A histidine sits at the end of a strand in holo-[acyl-carrier-protein] synthase from the Parcubacteria group, beside a surface rich in isoleucine. This site is the target of an 84-residue minibinder. All structures and outcomes here are computed predictions, untested at the bench.

Target: MIGIDIADIKRFKKIKQEDFSLWEKVFTDSEWEYCFNKPNPSQHLAGIFASKEAVMKAVGSDIMKRYDLIEVTHDGNGKPNVVLKTKEIHKLEISISHDGGLAIAVAIKIK

Starting binder: GLEEEFVKAAAEALEEKFGVKLSEKQVEEYLKEAEENEDDYDYKYEYSSSDSPESRKAAAFAKKLALMLRKMGFSEELRAYLNQ

A model of the two together, with the target as the first chain:
């Protein structure tokens, strides 16, 4: 099952680091810190948002709009990974691209 | 297979984001055209880089879609014009 989402980076350009309380239903503390330690936080916020939307599409209705059940992490090389906080275990691979003011996420569920 | 699922998911994402209804064949044609001209683009991508076949497929799919969107003119400027 494949989920795809496309997010507009400009949607996130006005978000400041101090705005976390307004966005904590969508982004975890760790995701927020990761993005705002980058030169272009809006690009990475859009990437994480698109990733969560793509994951929701790949997994299905049980996690739709449940941003709190999805965490996107990055390793020391900047590779993104998905952690699901669902009772059922889902194995997913994700990829994020940024081009032309867009963040593009693809999620593939592995059986 | 997986390529067919990608084309279907891409068509749905394009409709959701841009309001454009494309058939699976049309999406396939745009993807093919984008691949033919990939040699002069900037590689600004983040990938899930596990070495699994699915990770490589996800990365390839994200790249193909990004190239298609660039070629179809779904840039920030054009999107603003189309979505007035």
């Amino acid at each position: 099952m494949i989920g795809i989402d496309i997010a507009d980076i400009k949607r996130f350009k006005k978000i400041k680091q101090e705005d976390f309380s307004l966005w904590e239903k969508v982004f975890t503390d760790s995701e927020w810190e990761y993005c705002f330690n980058k030169p272009n936080p809006s690009q990475h916020l859009a990437g994480i948002f698109a990733s969560k939307e793509a994951v929701m599409k790949a997994v299905g209705s049980d996690i739709m709009k449940r941003y709190d059940l999805i965490e996107v992490t990055h390793d020391g090389n900047g590779k993104p990974n998905v952690v699901l906080k669902t009772k059922e275990i889902h194995k997913l691979e994700i990829s994020i691209s940024h081009d032309g003011g867009l963040a593009i996420a693809v999620a593939i569920k592995i059986k | 297979g997986l390529e067919e699922e990608f084309v279907k998911a891409a068509a749905e994402a394009l409709e959701e984001k841009f309001g454009v209804k494309l058939s699976e064949k049309q999406v396939e044609e745009y993807l093919k055209e984008a691949e033919e001209n990939e040699d002069d683009y900037d590689y600004k991508y983040e990938y899930s880089s596990s070495d699994s076949p699915e990770s490589r497929k996800a990365a390839a799919f994200a790249k193909k879609l990004a190239l298609m969107l660039r070629k179809m003119g779904f840039s920030e400027e054009l999107r603003a014009y189309l979505n007035q």

Initially, binder helix 1 lies across target I2, I4 and I6, while helix 3 covers target I104, V106 and I108. Each round makes substitutions in the running best, the top binder so far.

## Round 1: L2V, R79E

Where does this variant stand against the starting design? Behind it in predicted binding. The shorter valine only grazes target I2, and binder position 79 loses its salt bridge to target D8. Either loss could explain the drop.

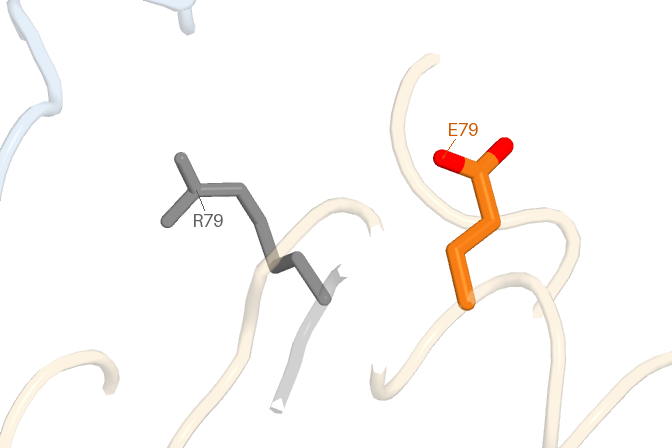
R79E, with the old binder overlaid on the new pose, the old side chain gray and the new orange; target residues, blue elsewhere, are too distant to draw. These views use one predicted model apiece and draw its polar contacts as dashes; some don't hold up in repeat predictions, and the text doesn't count them.

## Round 2: D42G, S75T, E76D

Do these substitutions loosen the binder's hold? No, the predicted hold is firmer, and all three carry forward. Threonine, with its extra methyl, packs against target G100, and binder D76 forms a backbone-to-backbone hydrogen bond with that glycine. Binder Y43 also settles against target D99, perhaps helped by a flexible neighbor at 42.

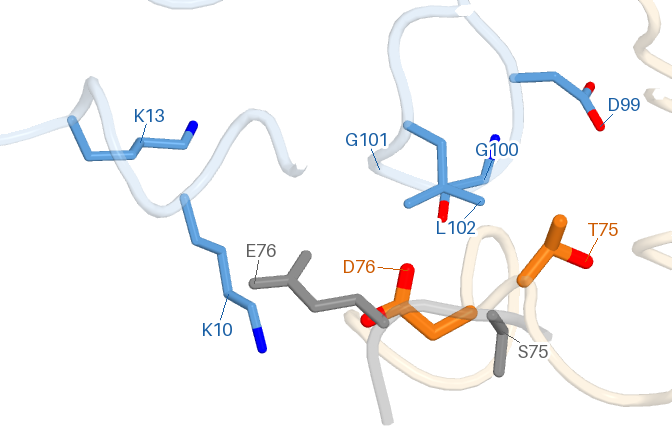
E76D and S75T with target K10, K13 and D99 through L102.

## Round 3: F6Y, A10Y, F74G

Is this combination enhancing, neutral or detrimental? Severely detrimental to predicted affinity. Binder F6 previously rested on target I4, with A10 just within reach. Two tyrosines may crowd that spot, but the variant cannot be placed reliably, so the cause stays uncertain.

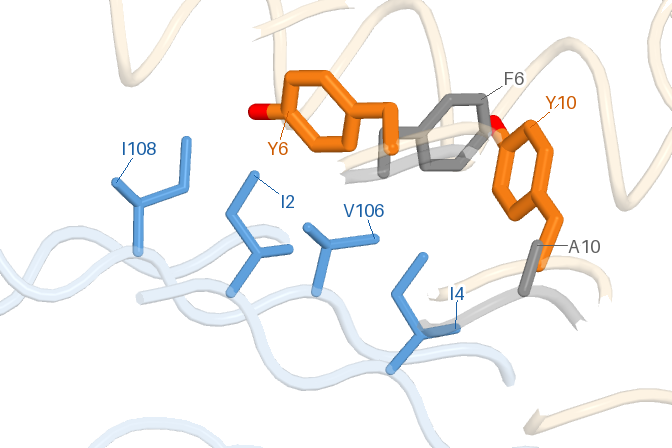
F6Y and A10Y with target I2, I4, V106 and I108.

## Round 4: F6T, A10M, S52N

Does this variant gain or lose affinity? It is predicted to lose heavily, again without a trustworthy bound arrangement. It replaces both the ring covering target I4 and a serine hydrogen-bonded to target E93. Sharing position 6 with the previous round makes the phenylalanine a plausible anchor.

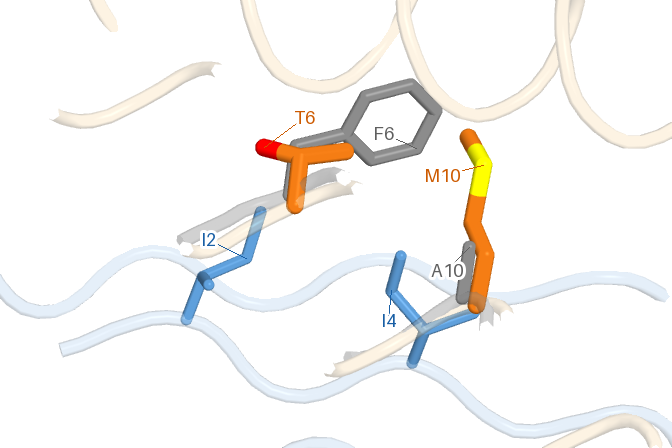
F6T and A10M with target I2 and I4.

## Round 5: A13L, F61L

Is this a stronger binder or a weaker one? Neither; computed binding is about equal. Binder L13 keeps target I4 and trades I6 for D5, while L61 keeps target V106 but gives up I2 and I108. A new salt bridge from binder K17 to target D5 may compensate. The running best stays.

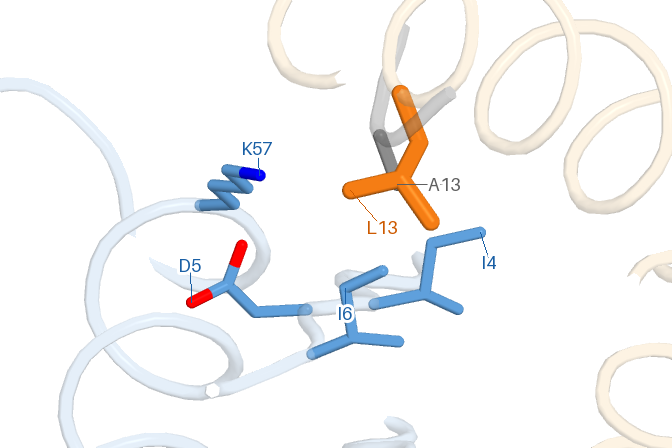
A13L with target I4, D5, I6 and K57.

## Round 6: E46L, S48W, A66G

Where does this trio leave the binder? About level in predicted binding, so it is not kept. Binder position 46 lets go of target H98, and glycine leaves little contact with target D99. In possible exchange, tryptophan leans on target S95 and binder Y45 takes over packing against target H98.

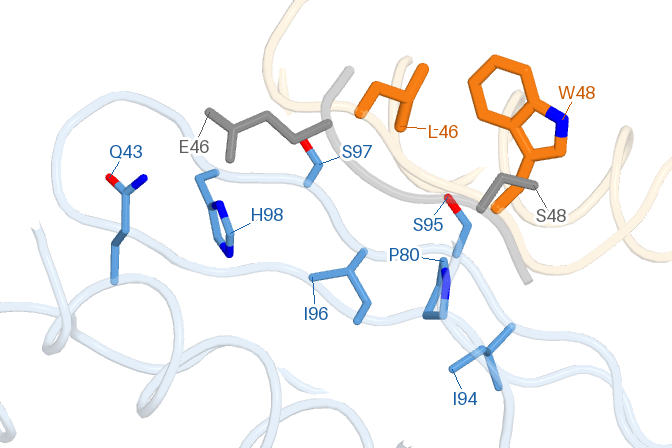
E46L and S48W with target P80 and I94 through H98.

## Round 7: E5Q, A66E, R70Q

Do these changes weaken the hold? Yes, the modelled hold falls sharply. Binder R70's salt bridge to target D99 disappears, and E66 puts a negative charge beside that aspartate. Repulsion likely outweighs its new hydrogen bond to target S97. Binder position 5 also loses its hydrogen bond to the backbone of target M1.

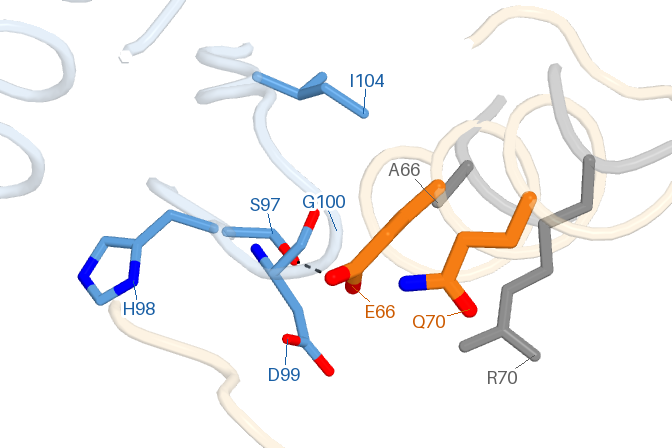
A66E and R70Q with target S97, D99 and I104.

## Round 8: E5D, E46H, S49V

Is the effect helpful, neutral or harmful? Harmful to predicted affinity. Binder S49 hydrogen-bonded to target E93 and the I94 backbone; valine, lacking a hydroxyl, merely brushes target K79. The shorter aspartate loses the bond to target M1, and histidine gives up packing against target H98.

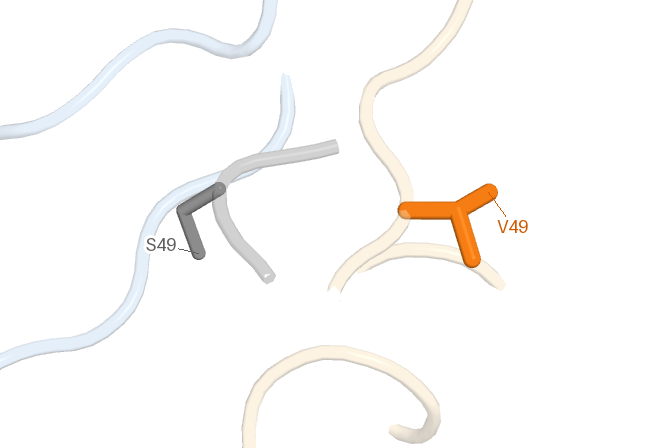
S49V, with the old binder overlaid on the new pose and no target residue close enough to draw.

## Round 9: E5W, A62M, L69F

Is affinity gained or lost here? Much is lost, in the prediction. Methionine packs against target S97 and I104 through V106, where alanine made little contact, and phenylalanine adds target L102. Tryptophan forfeits the hydrogen bond to target M1. Binder F6 shifts off target I4, suggesting that the added bulk disturbs the fit.

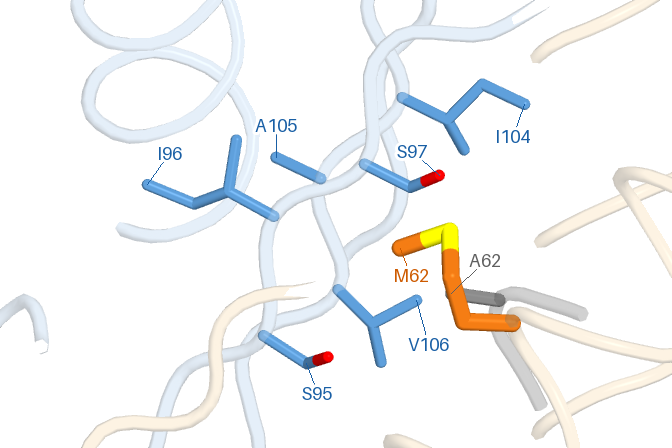
A62M with target S97, I104, A105 and V106.

## Round 10: E46H, A59H, F61L

Which describes this variant, stronger or weaker? Far weaker, as modelled. Binder position 46 loses target H98, H59 only skims target S95 as alanine did, and L61 scarcely reaches target I2, V106 and I108. F61L was tolerated in round 5, so it is unlikely to explain the fall alone.

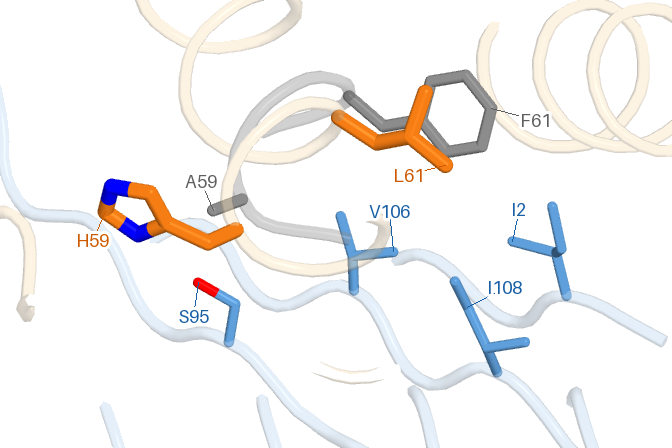
F61L and A59H with target I2, S95, V106 and I108.

## Round 11: A13V, F18Y, Y47G

How does this variant compare with the running best? It moves ahead in predicted binding, and all three substitutions are kept. Valine offers more nonpolar surface to target I4 and I6, and binder K17 gains a salt bridge to target D5. These gains may outweigh lighter contact between binder Y18 and target I6, and the loss of Y47's packing against target P80, I96 and H98. Glycine retains the backbone hydrogen bond with target I96.

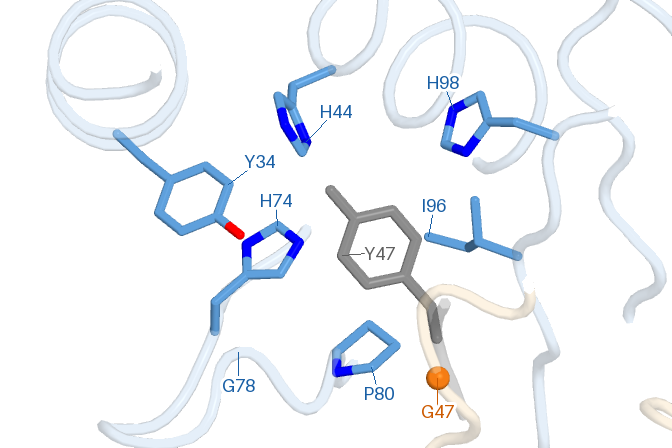
Y47G with target H44, H74, P80, I96 and H98.

## Round 12: Y45M, F61Y

Does this pair reduce the binder's grip? No, the predicted grip tightens, and both carry forward. Tyrosine preserves ring packing against target I2, V106 and I108, while position 45 remains marginal. Those contacts hardly explain the gain. A new hydrogen bond from binder E46 to target H44 may contribute, although binder G47 loses its bond with target I96.

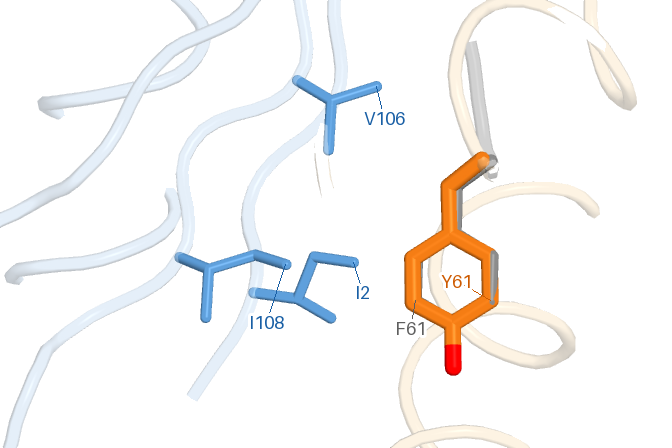
F61Y with target I2, V106 and I108.

## Round 13: Y18R, S48P, F74L

Is this set enhancing, neutral or detrimental? Roughly neutral for computed affinity, and not adopted. Arginine gains a salt bridge to target D8, proline nestles against target N77 and K79, and position 74 still only grazes target L102. Losing binder K17's hydrogen bond to target I6 and L69's contact with target I104 may offset the gains.

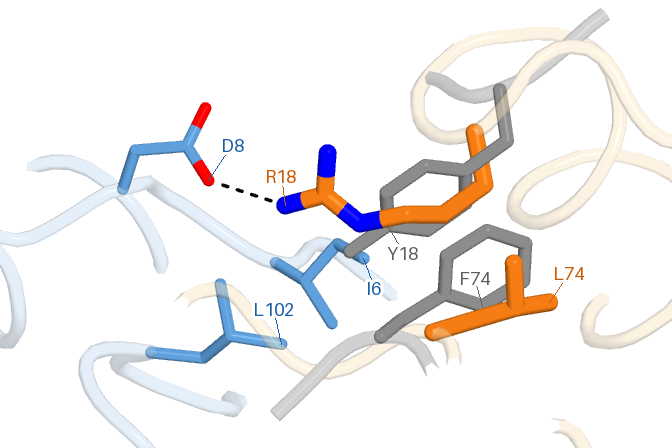
Y18R and F74L with target I6, D8 and L102.

## Round 14: E5W, E16M, A80L

Does affinity rise or fall? It is expected to fall steeply. Methionine removes a negative charge near target D5 but sacrifices the salt bridge to target K57. Tryptophan again swaps a hydrogen bond for packing at target M1, and leucine finds no lasting partner. The lost polar contacts are the likely cost.

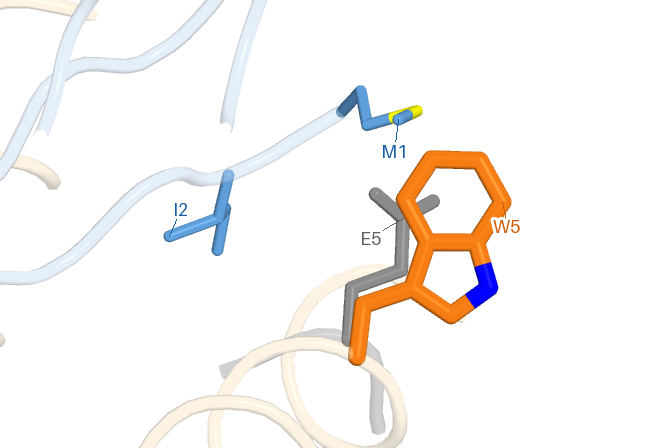
E5W with target M1 and I2.

## Round 15: A9N, E46R, L69I

Is the result a stronger or weaker binder? A much weaker one, by prediction. Binder E46 hydrogen-bonded to target H44, H74 and H98 and paired with the I96 backbone. Arginine, whose side chain donates hydrogen bonds where glutamate accepts them, keeps none of this. Asparagine also puts a polar group against target I4, and isoleucine loses target I104.

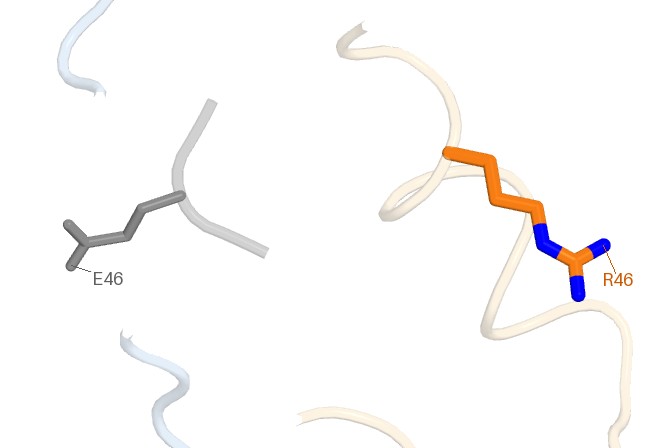
E46R, with the old binder superimposed on the new pose and no target residue near enough to show.

## Round 16: G47N, A59G, D76E

Where does this variant place? Far behind the running best in modelled binding. Binder positions 47 and 59 make only slight contact before and after. Position 76 loses its backbone hydrogen bond with target G100, and binder T75 loses its packing there, suggesting that the shorter aspartate better suits this loop.

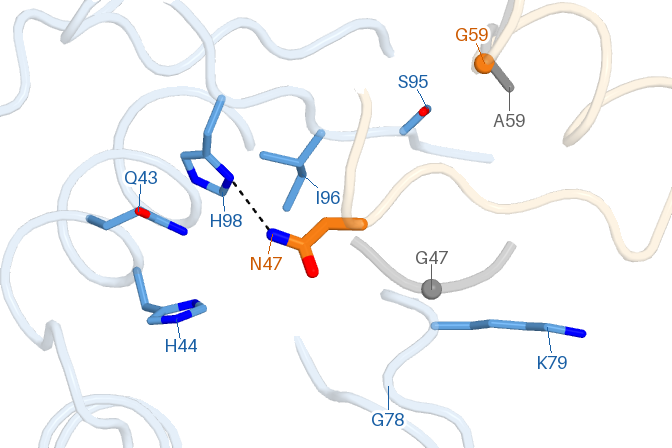
G47N and A59G with target G78, K79, S95 and I96.

## Round 17: E46R, D76H

Do these substitutions lessen the hold? Yes, the predicted hold drops greatly. Neither new residue keeps a stable contact, so the bonds to the three target histidines and to target G100 vanish together. Binder K44's backbone pairing with target H98 goes too. Either substitution could be responsible.

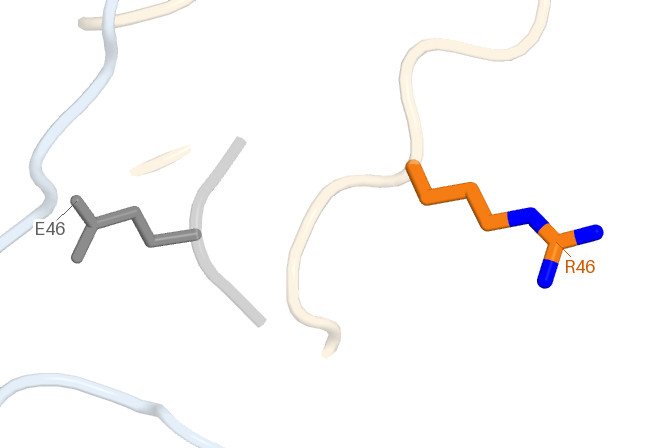
E46R, with the old binder laid over the new pose and no target residue within drawing range.

## What this target wants

The best design combines rounds 2, 11 and 12. Its predicted binding is far better than the start's, with a confidently modelled interface.

Final binder: GLEEEFVKAAAEVLEEKYGVKLSEKQVEEYLKEAEENEDDYGYKMEGSSSDSPESRKAAAYAKKLALMLRKMGFTDELRAYLNQ

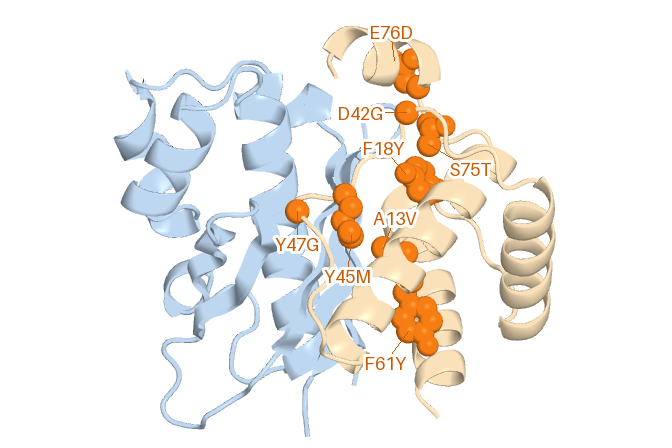
The final complex, with the target pale blue, the binder pale orange and side chains changed from the start as orange spheres.

Substitutions always came in groups, so individual preferences are inferences. Over the target's nonpolar strands, the predictions favor closely fitted side chains: binder F6, small A9 and V13 on target I2, I4 and I6; A58 and an aromatic ring at 61 on target V106 and I108; and L65 and L69 on target I6 and I104.

Around that core, they favor matched polar partners: binder E46 among target H44, H74 and H98, binder E5 at the target M1 backbone, and salt bridges from binder E16, K17 and R70 to target K57, D5 and D99, respectively. Binder T75 and D76 suit the loop at target G100.

The predictions argue against replacing binder E5 or F6, putting arginine or histidine at 46, placing an acid beside target D99, and adding several bulky side chains to the core at once, even when they make more contacts.